Interviewer: The target is an arthropod UBC core domain-containing protein: MAAKDVVIPRNFVLLQELEDGQKGSADGCITWGPENDSDMSLSHWRAVIVGPAHTPYANHMYNVGVNCGHNYPDERPTVRFLSAIRLNGVNETTGAVDPNKYPALSRWQRHYTIKTVLMELRAAMAAVRGNARHGQQSRLATAFH

The starting minibinder is: MRRRRRLSEEELEELLEQMMEEGRSPREIYRIFFAGLVEEEDPEEREEELAEEEPRLQRLWMRLRRRRR

Where do they meet?

Designer: Binder helices 2 and 3 cover the target's V6–P9 loop, the helix running on from N11, and the loop around M40. The structures and outcomes here are all model predictions, untested by experiment. Each mutant is compared with the template, the best design so far.

Interviewer: What does R27K/R31E do to the binder?

Designer: Predicted affinity is about unchanged, so the template stays. Both helix 2 positions still touch target I8, and K27 keeps target Q16, suggesting neither arginine is essential.

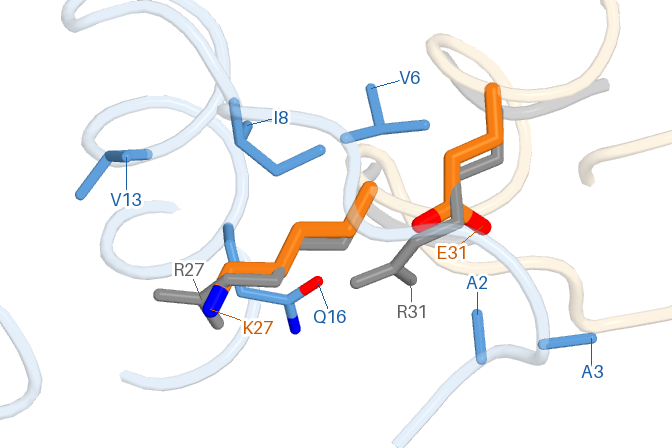
R27K/R31E near target I8 and Q16, with old side chains gray, new ones orange and target residues blue. Each close-up shows one of several predicted models, with close polar atoms joined by dashes; the discussion ignores those that don't recur across predictions.

Interviewer: And R46K/M62G?

Designer: Predicted affinity is far lower, with no reliable pose. In helix 3, R46 has no steady contact, whereas M62 rests on target L15 and M40. Glycine may cost both that packing and helix stability.

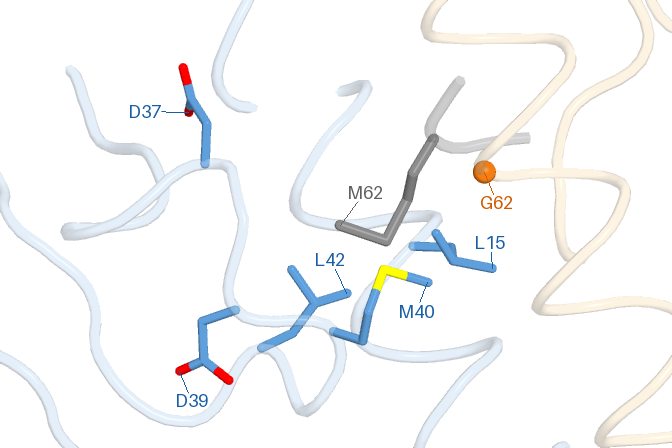
M62G beside target L15 and M40.

Interviewer: What about S25H/L57F/R65E?

Designer: Much lower predicted affinity, and the binder cannot be placed confidently. Originally, S25 grazes target Q16, L57 meets target F12, and R65 forms salt bridges with target E19 and D37. Charge repulsion is plausible, though the edits aren't separated.

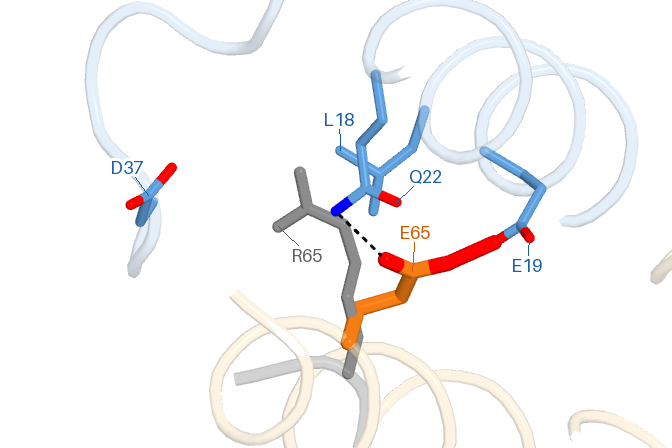
R65E near target L18, E19 and D37.

Interviewer: How does P26D/R27M/R69Y fare?

Designer: Its predicted affinity is far lower, its pose uncertain. P26 normally lies against target L15, Q16 and E19, where aspartate would bring like charges together. Replacing R27, beside target I8, may contribute; R69 has no regular partner.

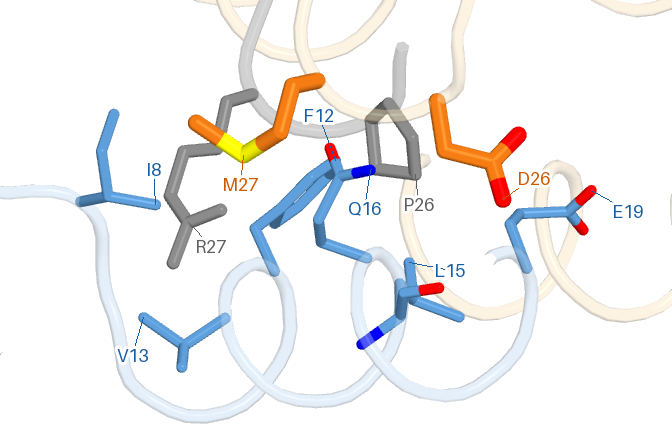
P26D/R27M laid onto the earlier pose, near target I8, Q16 and E19.

Interviewer: And A35G/R46F?

Designer: Predicted affinity holds about level, and neither edit is kept. Neither original residue steadily touches the target. G35 only brushes target K4 and V6, while F46 remains unengaged.

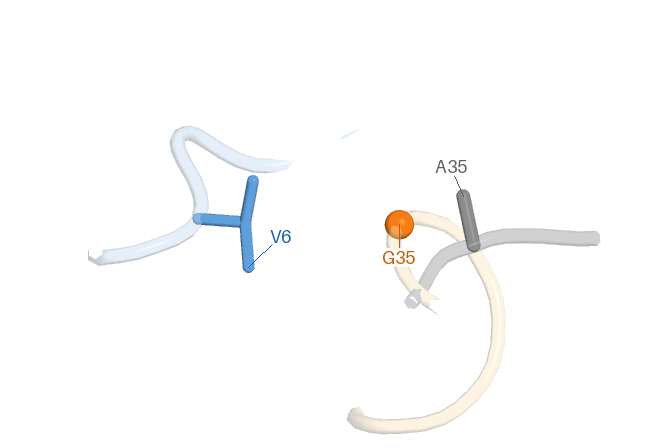
A35G near target V6, with the old binder laid onto the new pose.

Interviewer: What happens with E54Y/Q58S?

Designer: Predicted affinity drops sharply, and no dependable pose emerges. In the template, E54 touches target P9, and Q58 hydrogen-bonds to target N11 and the M40 backbone. Serine may be too short there, or tyrosine too bulky at 54.

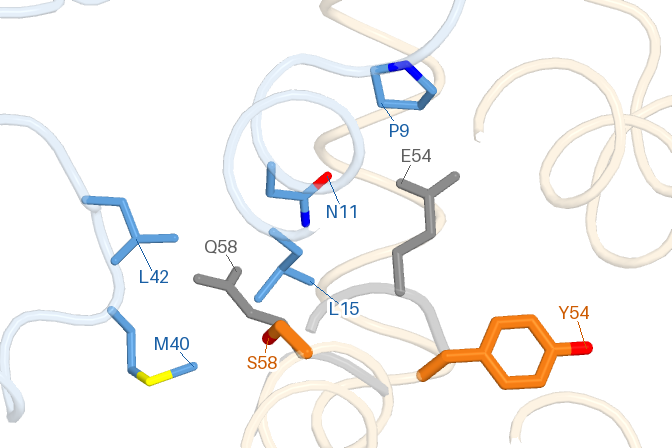
E54Y/Q58S near target P9, N11 and M40.

Interviewer: How about S25G/R27E/E39A?

Designer: Predicted affinity is higher, making this the template. E27 retains arginine's contacts with target I8 and Q16 and adds a backbone hydrogen bond to Q16. In the binder's loops, position 25 still grazes that glutamine and 39 stays unengaged. The new bond may help, but no edit earns individual credit.

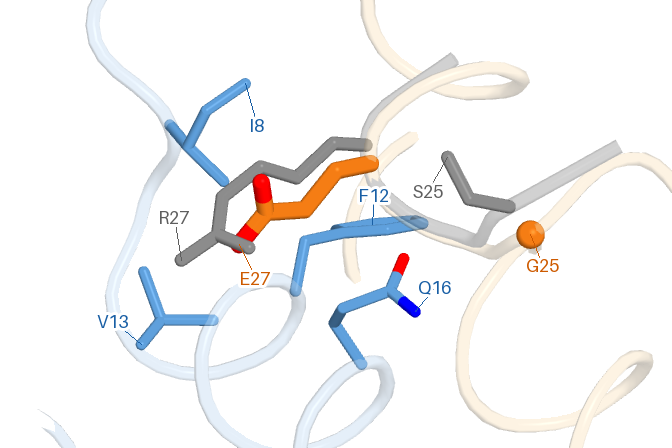
S25G/R27E near target I8 and Q16.

Interviewer: And F34V/Q58F?

Designer: This mutant has higher predicted affinity, and both edits carry forward. V34 keeps the contact with target V6. F58 gives up glutamine's hydrogen bonds but adds target F12 and L42 to its packing against N11, L15 and M40. That largely hydrophobic patch probably suits a ring, although M62 loses target L15 and R65 its bridge to target E19.

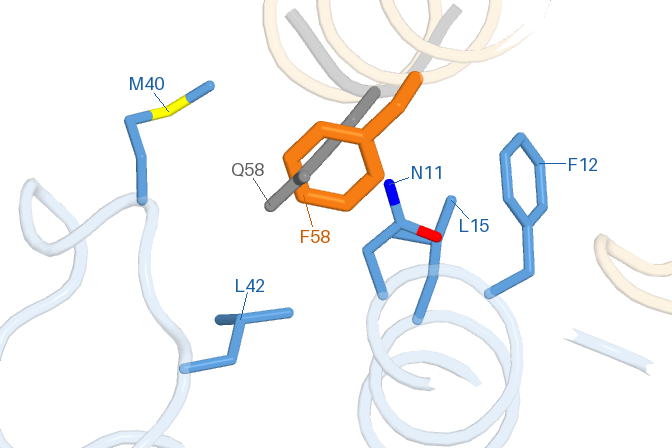
Q58F among target N11, F12, L15, M40 and L42.

Interviewer: What does P26T/R31F/M62H give?

Designer: Far lower predicted affinity. T26 gains hydrogen bonds to target Q16 and E19, but position 31 trades target I8 for A3, and 62 loses target L42. Binder E27 and E54 also lose packing, which the new bonds apparently cannot offset.

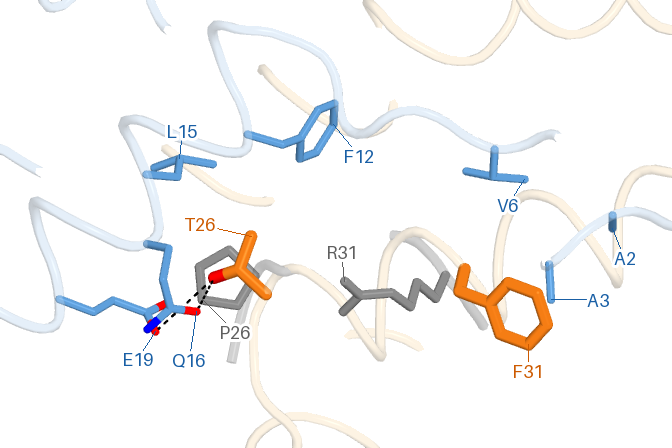
P26T/R31F near target A3, Q16 and E19.

Interviewer: And P26F/E54V/L57E?

Designer: Predicted affinity is much lower, without a trustworthy pose. Phenylalanine may crowd proline's place on the target helix. Binder E54 and L57 both touch target F12 in the template, and a charge at 57 probably suits that ring poorly.

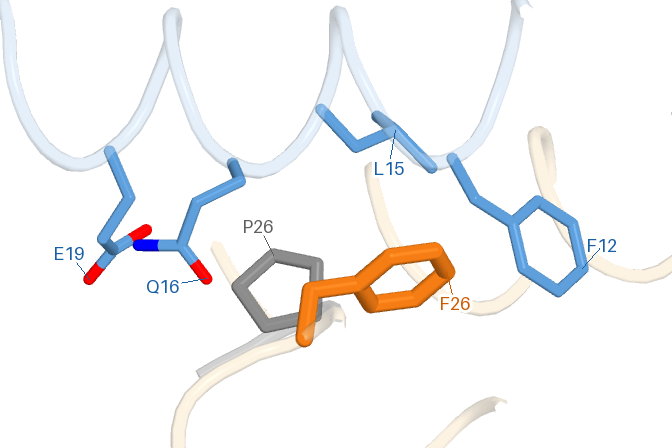
P26F beside target L15, Q16 and E19.

Interviewer: What about P26T/V34E?

Designer: Again, predicted affinity is far lower. T26 hydrogen-bonds to target Q16, while E27 loses its hold there. E34 still meets target V6, putting charge against a hydrocarbon side chain. Either edit could be responsible.

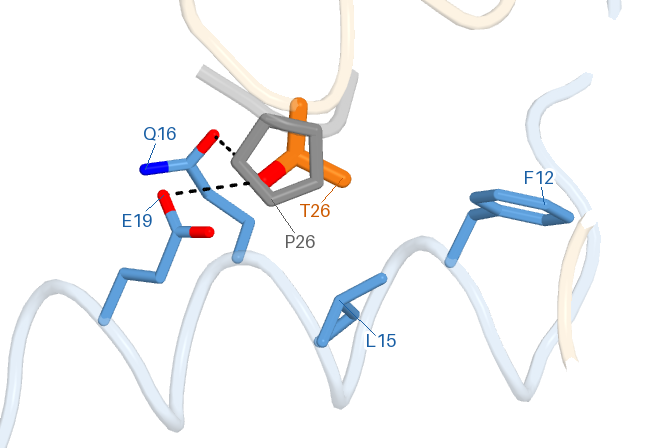
P26T near target F12, L15 and Q16.

Interviewer: How does Y30F/L57E/F58L compare?

Designer: It comes out much lower in predicted affinity. F30 preserves tyrosine's contacts with target V6, I8, P9 and F12. However, E57 scarcely reaches target F12, and L58 retains only target L15 and M40, which points toward poorer helix 3 packing.

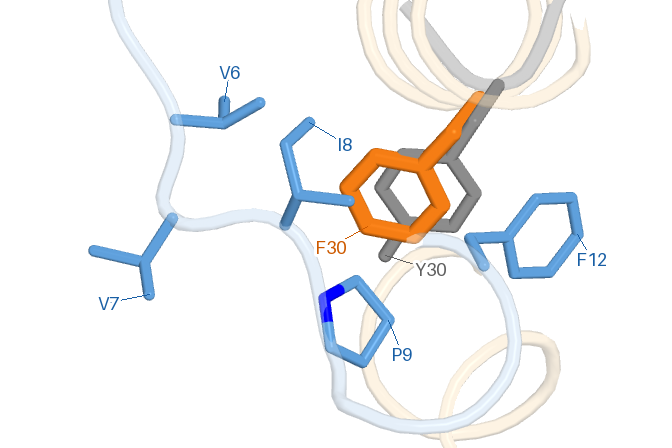
Y30F against target V6, I8, P9 and F12.

Interviewer: And G25A/Y30H/R31Y?

Designer: Predicted affinity falls steeply, leaving the pose unresolved. Smaller, more polar histidine may cover Y30's hydrophobic patch badly, but the edits at 25 and 31, beside target Q16 and I8, could also matter.

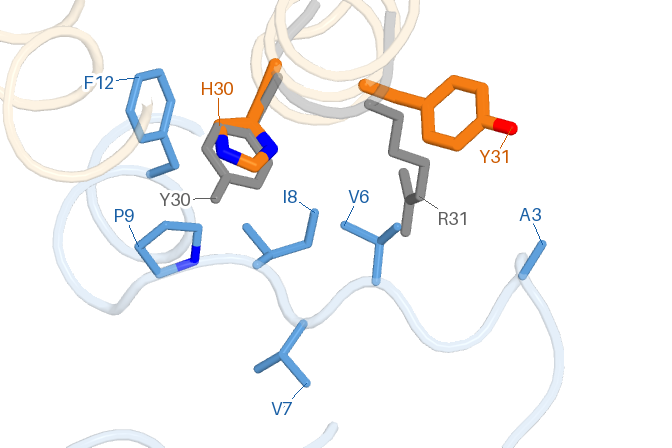
Y30H/R31Y near target V6, I8, P9 and F12.

Interviewer: What comes of G36E/W61Y?

Designer: Higher predicted affinity, so this becomes the template. Position 36 has no steady contact either way. Like tryptophan, Y61 lies against target L15 and hydrogen-bonds to target E19. Binder M62 regains target L15, and R65 and R68 now bridge to target E19, with R65 releasing target D37. The smaller ring may let its neighbours settle closer.

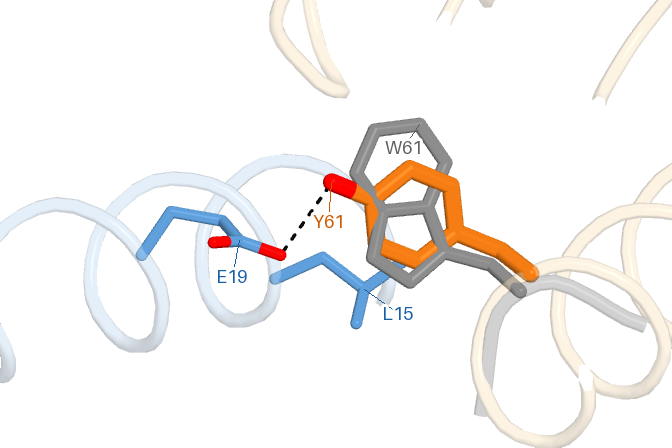
W61Y beside target L15 and E19.

Interviewer: And Y30D/F58L/R65E?

Designer: Predicted affinity is far lower, and the binder sits elsewhere. D30 meets target M61, L58 meets target T31, V48 and M61, and E65 has no stable partner. Removing the aromatic rings and reversing the charge probably undermines the original fit.

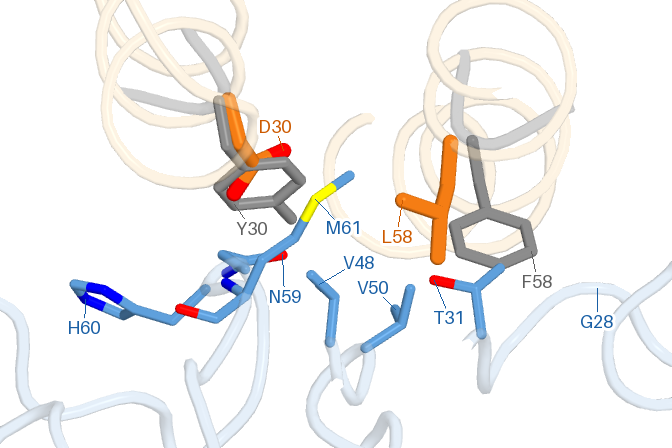
Y30D/F58L near target T31, V48 and M61, with the old binder laid onto the new pose.

Interviewer: What about P26G/F58M?

Designer: The pair gives much lower predicted affinity. G26 makes a backbone hydrogen bond to target Q16 but lacks proline's packing. M58 keeps most of phenylalanine's partners, losing target F12. Added flexibility at both positions may also be costly.

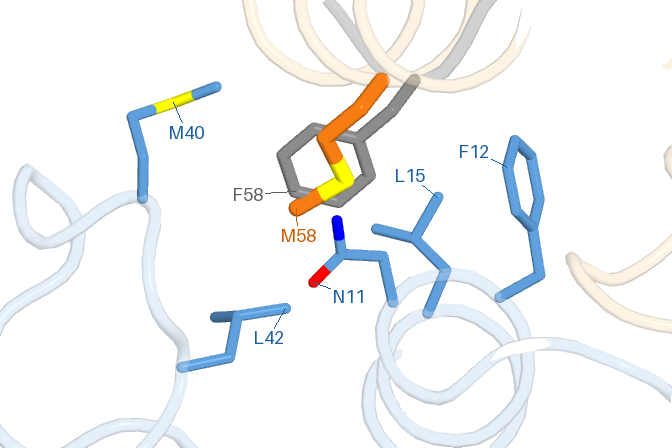
F58M among target N11, F12, L15, M40 and L42.

Interviewer: And F58E/Y61W?

Designer: Predicted affinity is lower. E58 hydrogen-bonds to target N11 but gives up target F12, M40 and L42, while W61 lacks tyrosine's hydrogen bond to target E19. Both losses plausibly contribute.

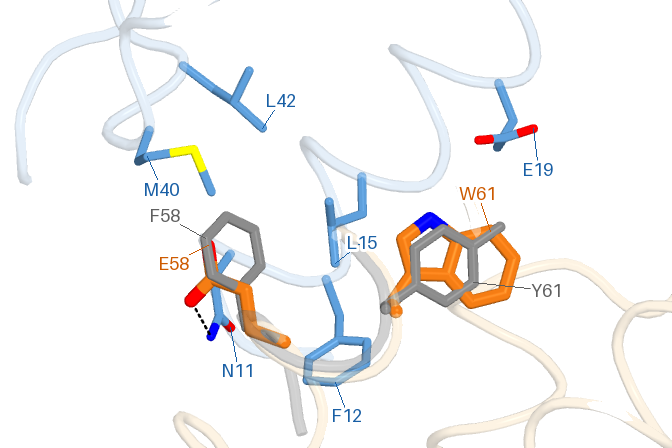
F58E/Y61W near target N11, L15, E19 and M40.

Interviewer: What does E54T/R59A do?

Designer: It leaves predicted affinity about the same, and the template stands. T54 keeps target P9 and F12 but loses N11, and A59 drops a glancing contact with target M40. Binder R68's salt bridge also goes, so these interactions seem dispensable.

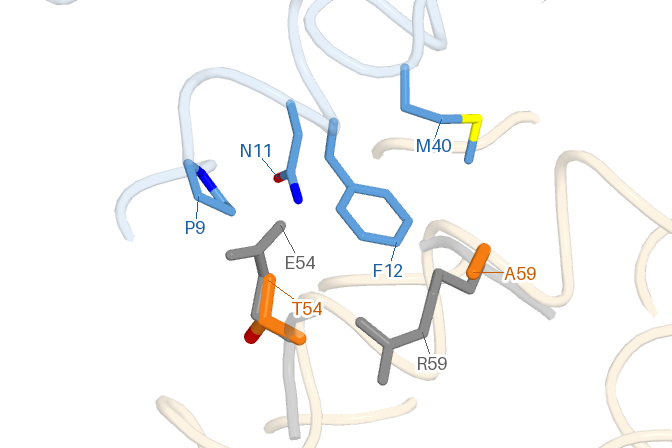
E54T/R59A near target P9, N11, F12 and M40.

Interviewer: Which design is best overall?

Designer: The one carrying S25G/R27E/F34V/G36E/E39A/Q58F/W61Y, with a confidently modelled interface and far higher predicted affinity than the start: MRRRRRLSEEELEELLEQMMEEGRGPEEIYRIFVAELVAEEDPEEREEELAEEEPRLFRLYMRLRRRRR

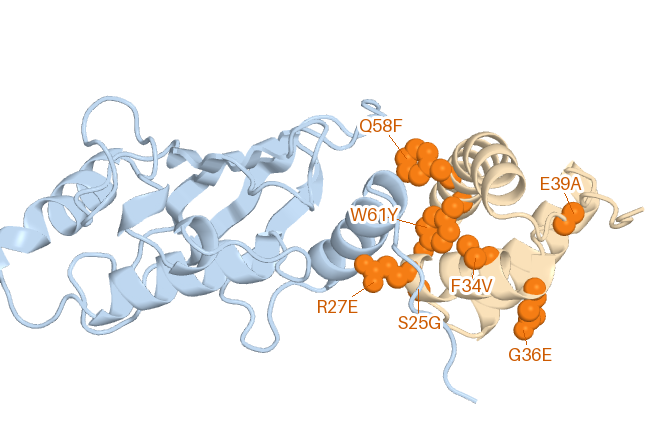
The final complex, with the target pale blue, the binder pale orange and changed side chains as orange spheres.

Interviewer: What does this target want from a binder?

Designer: The predictions favor a hydrophobic centre with polar edges, though grouped edits make each preference an inference. In helix 2, that means proline at 26 against the target helix and an aromatic ring at 30 over target V6, I8, P9 and F12. In helix 3, it means leucine at 57 on target F12, phenylalanine at 58 reaching from target F12 to L42, and methionine at 62 on target L15 and M40. Tyrosine at 61 and arginine at 65 supply a hydrogen bond and a positive charge to target E19.

Binder positions 27, 31, 54 and 59 tolerate some change. The predictions argue against replacing P26, shrinking the side chains at 58 or 62, and putting acidic residues at 30, 57, 58 or 65.